# Mutating a minibinder against a Carnobacteriaceae NUDIX protein

The target is a NUDIX domain-containing protein from Carnobacteriaceae.

Target sequence: MNVILTNMCMIQDTYTKQVLVQNRVKTWTGLAFPGGHVEPFESMHDSVVREVKEETGLDISDVVLCGVKDYVDKKGNLQVVLCYKTSSFSGELVQNEQEGQVSWMNLEHLTLENTPRGFLDMLPLFLSKKTECHYTLNGEHILY

Starting binder: MDKELLAKMSEEDREKFLAAAKDLEESAVNVTKEEFDEFANNMMKFYEDYLDNGKTIEDLIRDMEDDFYIYGFH

Backbone model:
């Protein structure tokens, strides 16, 4: 059994309550939180800090692991998306045309139509006390 | 998959991409062939941009895999 780790981070401005989103343009188009892969030589914490820096230009700190999305794929691999959140950030946004434009927006503006498939299923991990979003083989999700 | 997009890749890069894409498709739950082909085609559209910016086919594949696992069909 292989375990595959990826990450995602909600960055929220405490003054405006807006969250940082990236308008993805390559695959799975739509508005989502920044994220990417976990490198084998980095801690899970350092991997999410690196991904945010690469995709947005921001330096983040005080990141909190707030949940996981998990499922077992058809090959029996355990897939785990590590979900982090923080309100501690510095620096200026740097636009990355290959990854998509980054911007601050209100959470209420995220819809099924403007987000990648499955992204809204994860939002309770960032916004509530739920800490796991588990997908079953038939595509249903369960929040714990 | 779109044969014109595949033809833009070198033979070596095409073989690597197709192997990675096949592996992802075989691992997928609740995805149709049409949905997967659209996903893969969208990624291939950035191949030349990756090379122009000093990136490799391995970088493209890694980004495709990350997107698939984070945001993909389940």
């Amino acid at each position: 059994m292989n375990v595959i780790l990826t990450n995602m981070c909600m960055i929220q401005d405490t003054y405006t309550k807006q969250v940082l989103v990236q308008n993805r343009v390559k695959t799975w188009t739509g508005l989502a939180f920044p994220g990417g892969h976990v490198e084998p030589f980095e801690s899970m914490h350092d991997s999410v800090v690196r991904e945010v820096k690469e995709e947005t230009g921001l330096d983040i700190s005080d990141v909190v692991l707030c949940g996981v999305k998990d499922y077992v794929d058809k090959k029996g691999n355990l897939q785990v998306v590590l979900c982090y959140k923080t309100s501690s950030f510095s620096g200026e946004l740097v636009q990355n045309e290959q990854e998509g434009q980054v911007s601050w927006m209100n959470l209420e503006h995220l819809t099924l139509e403007n987000t990648p498939r499955g992204f809204l299923d994860m939002l309770p991990l960032f916004l509530s006390k739920k800490t796991e979003c588990h997908y079953t083989l038939n595509g249903e999700h369960i929040l714990y | 998959m779109d044969k014109e997009l595949l033809a833009k890749m070198s033979e070596e890069d095409r073989e690597k991409f197709l192997a990675a894409a096949k592996d992802l498709e075989e691992s997928a739950v609740n995805v149709t062939k049409e949905e997967f082909d659209e996903f893969a085609n969208n990624m291939m559209k950035f191949y030349e941009d990756y090379l122009d910016n000093g990136k490799t086919i391995e970088d493209l594949i890694r980004d495709m895999e990350d997107d698939f696992y984070i945001y993909g069909f389940h």

Every structure and every effect on binding described here is a computational prediction, not a measurement.

## Step 1: S27H and F73R

S27H in helix 2 and F73R in the C-terminal loop together rank lower than the starting design. H27 keeps serine's contacts with target D73, K74 and K75 and adds a hydrogen bond to N77. R73 gives up phenylalanine's contact with target W28 and lies against R117, where repulsion between the positive charges may be the cost. The starting design remains the current lead.

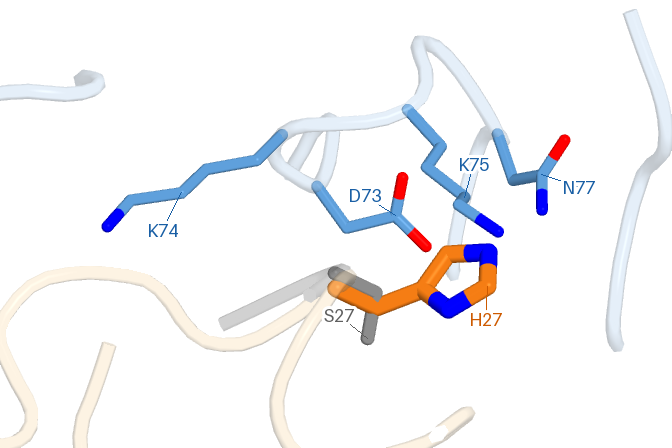
S27H beside target D73, K74, K75 and N77, with the old side chain gray, the new one orange and target residues blue. Each close-up shows one of several predicted models, with close polar atoms joined by dashes; only those that persist from model to model count as bonds in the text.

## Step 2: I70S and Y71I

The helix 4 mutations I70S and Y71I are predicted to impair binding. I70 rests on target T6 and G36 and hydrogen-bonds through its backbone to K69, whereas serine only grazes the surface. Binder Y71 spans target M8, R24, W28, A32, P116 and F119, but isoleucine holds only R24. Both smaller side chains probably leave this largely nonpolar patch underfilled.

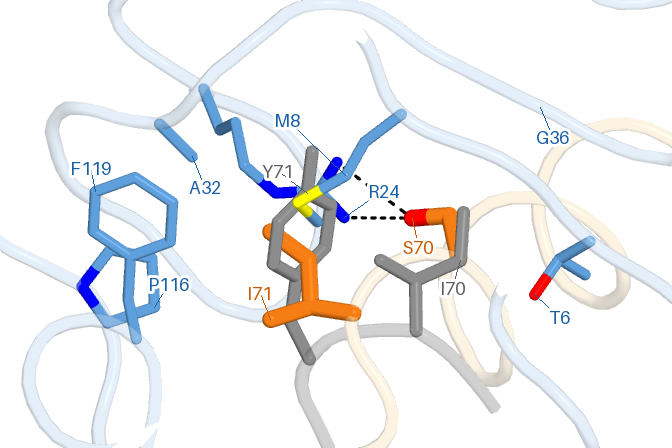
I70S and Y71I with target T6, M8, R24, A32, G36, P116 and F119.

## Step 3: D49A and D66P

With D49A in helix 3 and D66P in helix 4, the design comes out far behind in the prediction. It cannot be placed reliably, so its contacts are unknown. D49 only brushed target Q98, while D66 lay against G36 and hydrogen-bonded to H37. Proline lacks a backbone NH and may distort this interface helix, making it the likelier cause.

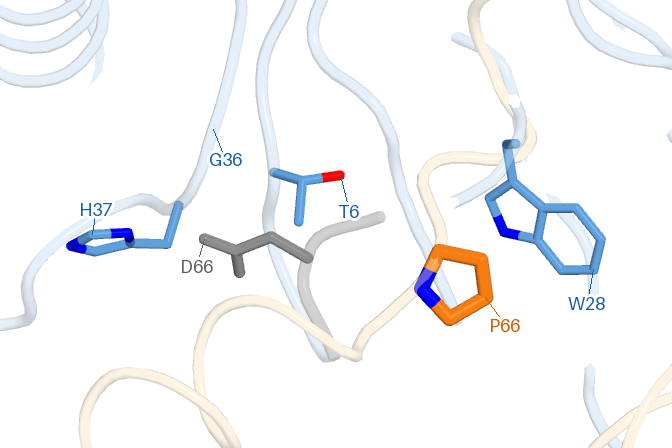
D66P, overlaid on the earlier design's pose, with target T6, W28, G36 and H37.

## Step 4: E26R and D66M

E26R in helix 2, paired with D66M, is predicted to be neutral. R26 loses glutamate's salt bridge to target K75. M66 stays against target G36 and H37, giving up the H37 hydrogen bond but removing a negative charge near E51. These effects may cancel, and aspartate appears replaceable here. The current lead is unchanged.

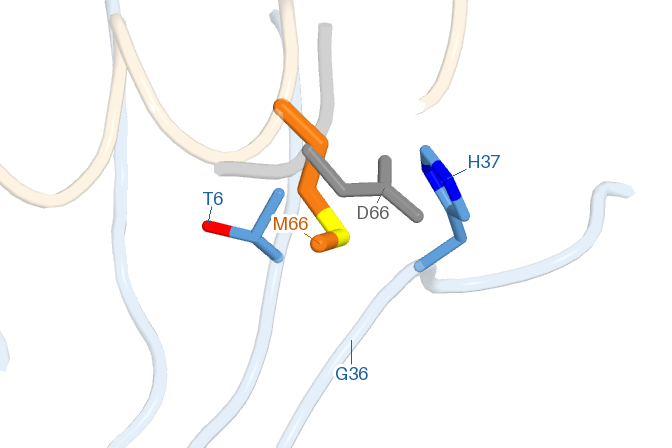
D66M with target T6, G36 and H37.

## Step 5: D67E and Y69R

The design carrying D67E and Y69R, both in helix 4, is expected to be a stronger binder. E67 retains the salt bridge to target R24 and still touches T27, though without aspartate's hydrogen bond. R69 covers target I4 and Q79 as tyrosine did, plausibly using its long aliphatic stem, and gains a backbone hydrogen bond to target Y71. Neither mutation can be credited alone, and both enter the current lead.

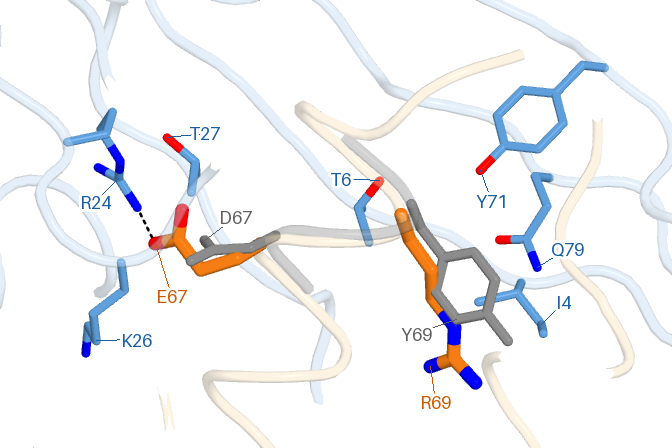
D67E and Y69R with target I4, T6, R24, K26, T27, Y71 and Q79.

## Step 6: R62Y and H74V

R62Y in helix 4 and H74V at the C-terminus rank much lower than the current lead. Y62 hydrogen-bonds to target H37 and E39 but cannot reproduce arginine's salt bridge to E39. H74 hydrogen-bonded to target K69 and touched Y71 and Y135, while the small, nonpolar valine reaches only Y135. Either loss could matter.

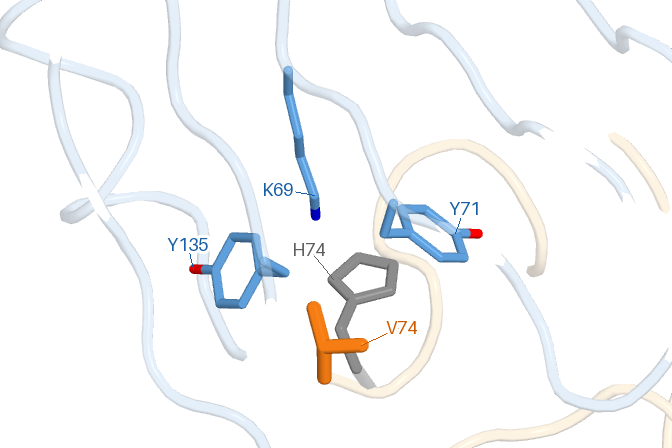
H74V with target K69, Y71 and Y135.

## Step 7: A28V and F68V

A28V, in the loop after helix 2, and F68V in helix 4 leave predicted binding about the same. Position 28 makes only glancing contact with target K74 before and after. V68 still meets target W28, suggesting that a smaller hydrophobic group can stand in for the ring. Neither mutation is kept.

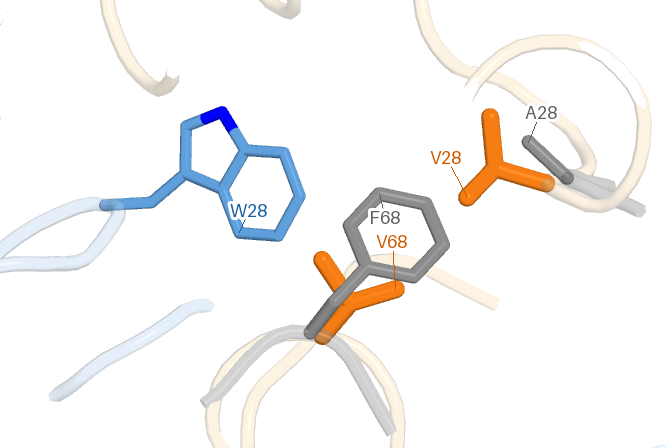
A28V and F68V with target W28.

## Step 8: A28L and F68D

At the same positions, A28L and F68D are predicted to be strongly deleterious, and no dependable pose emerges. Unlike valine, aspartate would put a charge where the binder meets target W28, which may be costly to bury. A bulky leucine in the loop could also contribute.

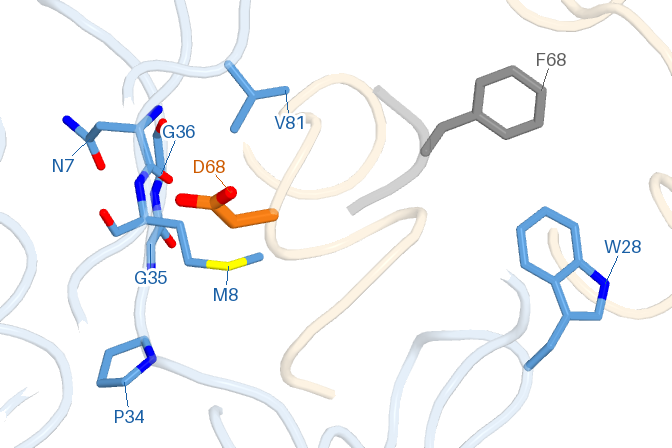
F68D, overlaid on the earlier design's pose, with target N7, M8, W28, P34, G35, G36 and V81.

## Step 9: V29K and F39L

V29K, in the loop after helix 2, and F39L in helix 3 rank level with the current lead. K29 keeps contact with target D73 and trades L137 for K74 and a hydrogen bond to the V72 backbone. L39 covers target T27 and W28 as phenylalanine did. The exchange looks even, and the current lead stands.

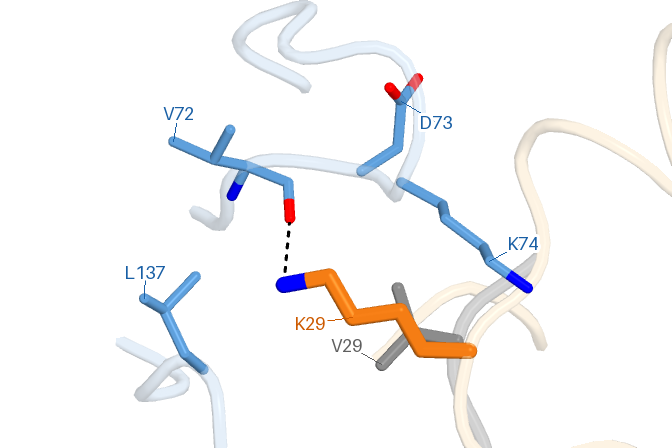
V29K with target V72, D73, K74 and L137.

## Step 10: A28G and D52N

A28G, together with D52N in helix 3, comes out ahead in the prediction. G28, like alanine, only skims target K74, and position 52 has no consistent target contact with either residue. The gains appear elsewhere: binder V29 now touches target Y135, and both N30 and the F73 backbone hydrogen-bond to it, although I70 loses its bond to target K69. Glycine's flexibility may let the loop settle, but an effect of the charge removed at 52 cannot be excluded. Both mutations join the current lead.

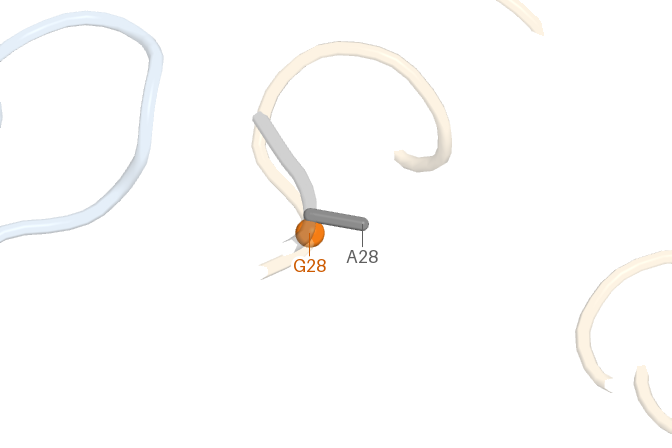
A28G, with no target residue close enough to be drawn.

## Step 11: F39L and D63E

Combining F39L with D63E in helix 4 is predicted to impair binding. L39 keeps target T27 and adds W28. E63 loses aspartate's salt bridge to target K26 and sits near E55 as well as E99. Since F39L was tolerated in step 9, albeit in another background, the misplaced acid is the more plausible cause.

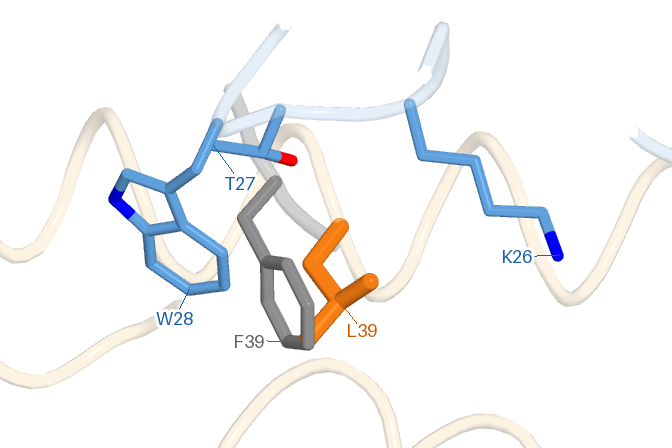
F39L with target K26, T27 and W28.

## Step 12: E26L and Y50I

E26L, with Y50I in helix 3, is expected to give a much weaker binder. Position 26 stays at the fringe of target K74 and K75. Y50 hydrogen-bonded to target K26 and lay against K26 and Q98, but the shorter isoleucine, with no hydroxyl, maintains none of this. Binder K55 also loses Q98, and V29 and N30 lose Y135. The missing tyrosine seems the simpler explanation.

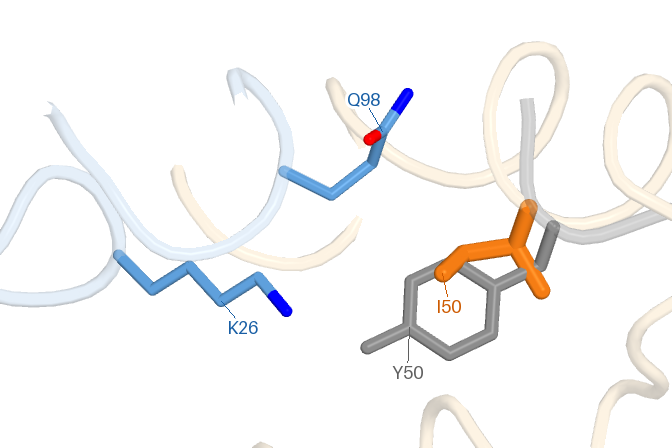
Y50I with target K26 and Q98.

## Step 13: K55Y and F73M

K55Y, in the loop before helix 4, and F73M rank far lower. Y55 touches target Q98 without lysine's hydrogen bond. M73 leaves target W28 and R117 for K69, Y71 and Y135, while binder N30 loses its hydrogen bonds to R117 and Y135. The flexible methionine may rearrange the tail at the expense of these contacts.

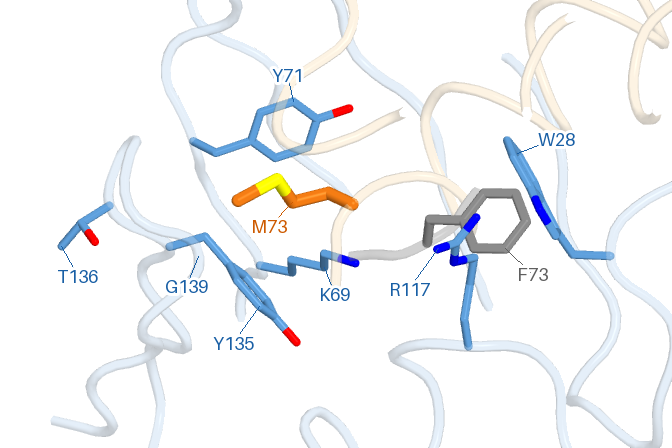
F73M with target W28, K69, Y71, R117, Y135, T136 and G139.

## Step 14: Y50L and F73Y

The Y50L and F73Y variant falls behind in the prediction. L50 loses target K26 and scarcely reaches Q98, echoing isoleucine. Y73 stays against target W28 and R117 and adds a hydrogen bond to W28, but its backbone bond to Y135 disappears, as do the Y135 contacts of binder V29 and N30. The added bond apparently does not compensate.

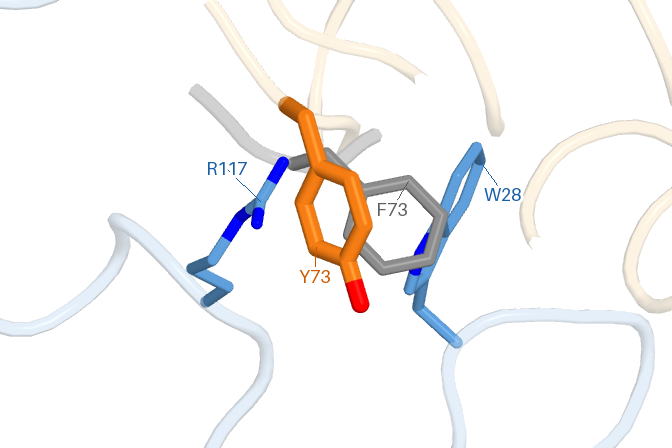
F73Y with target W28 and R117.

## Step 15: S27M and R62E

S27M and R62E are predicted to impair binding severely. M27 preserves serine's contacts with target D73, K74 and K75. E62 still hydrogen-bonds to target H37, but it replaces the salt bridge to E39 with a like-charge pairing. As in step 6, losing arginine is a plausible cause, though binder V29, N30 and F73 also lose their Y135 contacts.

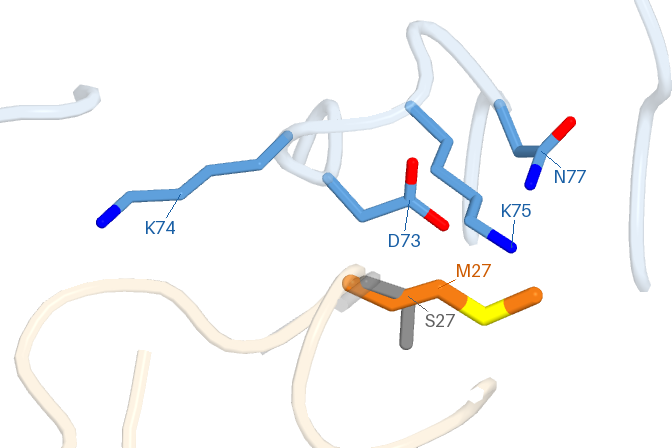
S27M with target D73, K74, K75 and N77.

## Step 16: S27N and I70F

With S27N and I70F, the design ranks much lower, and its placement is too uncertain to read contacts from. S27 lay along target D73 to K75, and I70 against T6 and G36. A rigid phenyl ring may overfill the site that serine seemed to underfill, but asparagine's part is unknown.

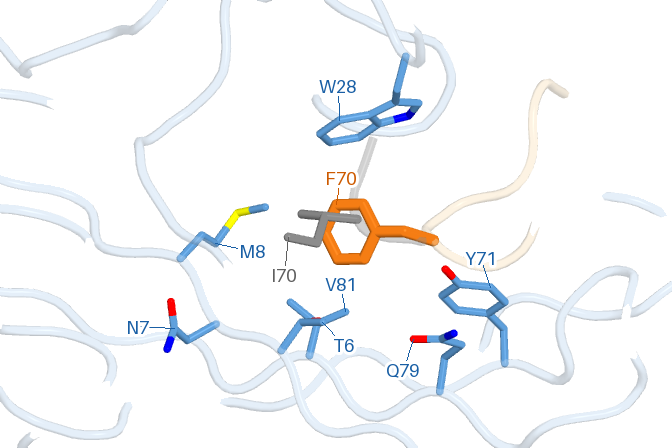
I70F, overlaid on the earlier design's pose, with target T6, N7, M8, W28, Y71, Q79 and V81.

## What this target wants from a binder

The best design is the one from step 10, carrying A28G, D52N, D67E and Y69R. It ranks far above the starting design, with a confidently predicted interface.

Final sequence: MDKELLAKMSEEDREKFLAAAKDLEESGVNVTKEEFDEFANNMMKFYEDYLNNGKTIEDLIRDMEDEFRIYGFH

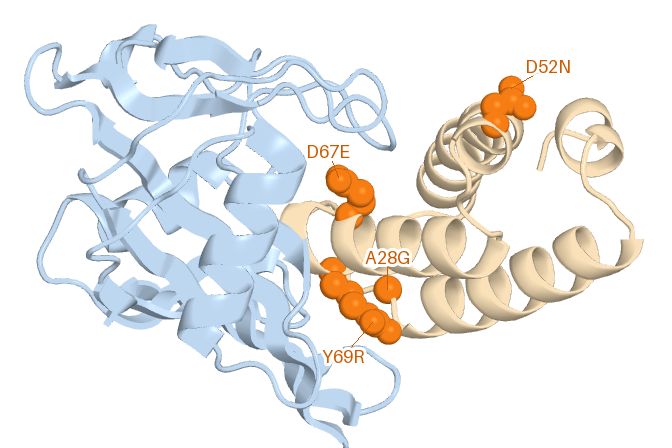
The whole final complex, with the target pale blue, the binder pale orange and side chains that differ from the start as orange spheres.

Because mutations came in pairs, preferences at single positions are inferences. In helix 4, the predictions favor a medium-sized hydrophobe at 70 against target T6 and G36, a large aromatic at 71 against M8, R24 and A32, and a nonpolar residue at 68. They also favor complementary charges: R62 for target E39, the short D63 for K26, and E67 for R24. Binder R69 suits target I4 and Q79.

Around target Y135, the favored arrangement brings together binder V29, N30, F73 and H74, with glycine at 28. In helix 3, position 50 appears to need tyrosine's reach and hydroxyl for target K26, while neighboring K55 hydrogen-bonds to Q98. Serine remains the choice at 27, though its replacements were never tested alone.

The predictions argue against proline at 66, charge at 68, much smaller or bulkier residues at 70, aliphatic replacements for Y50, and like charges facing target E39 or R117.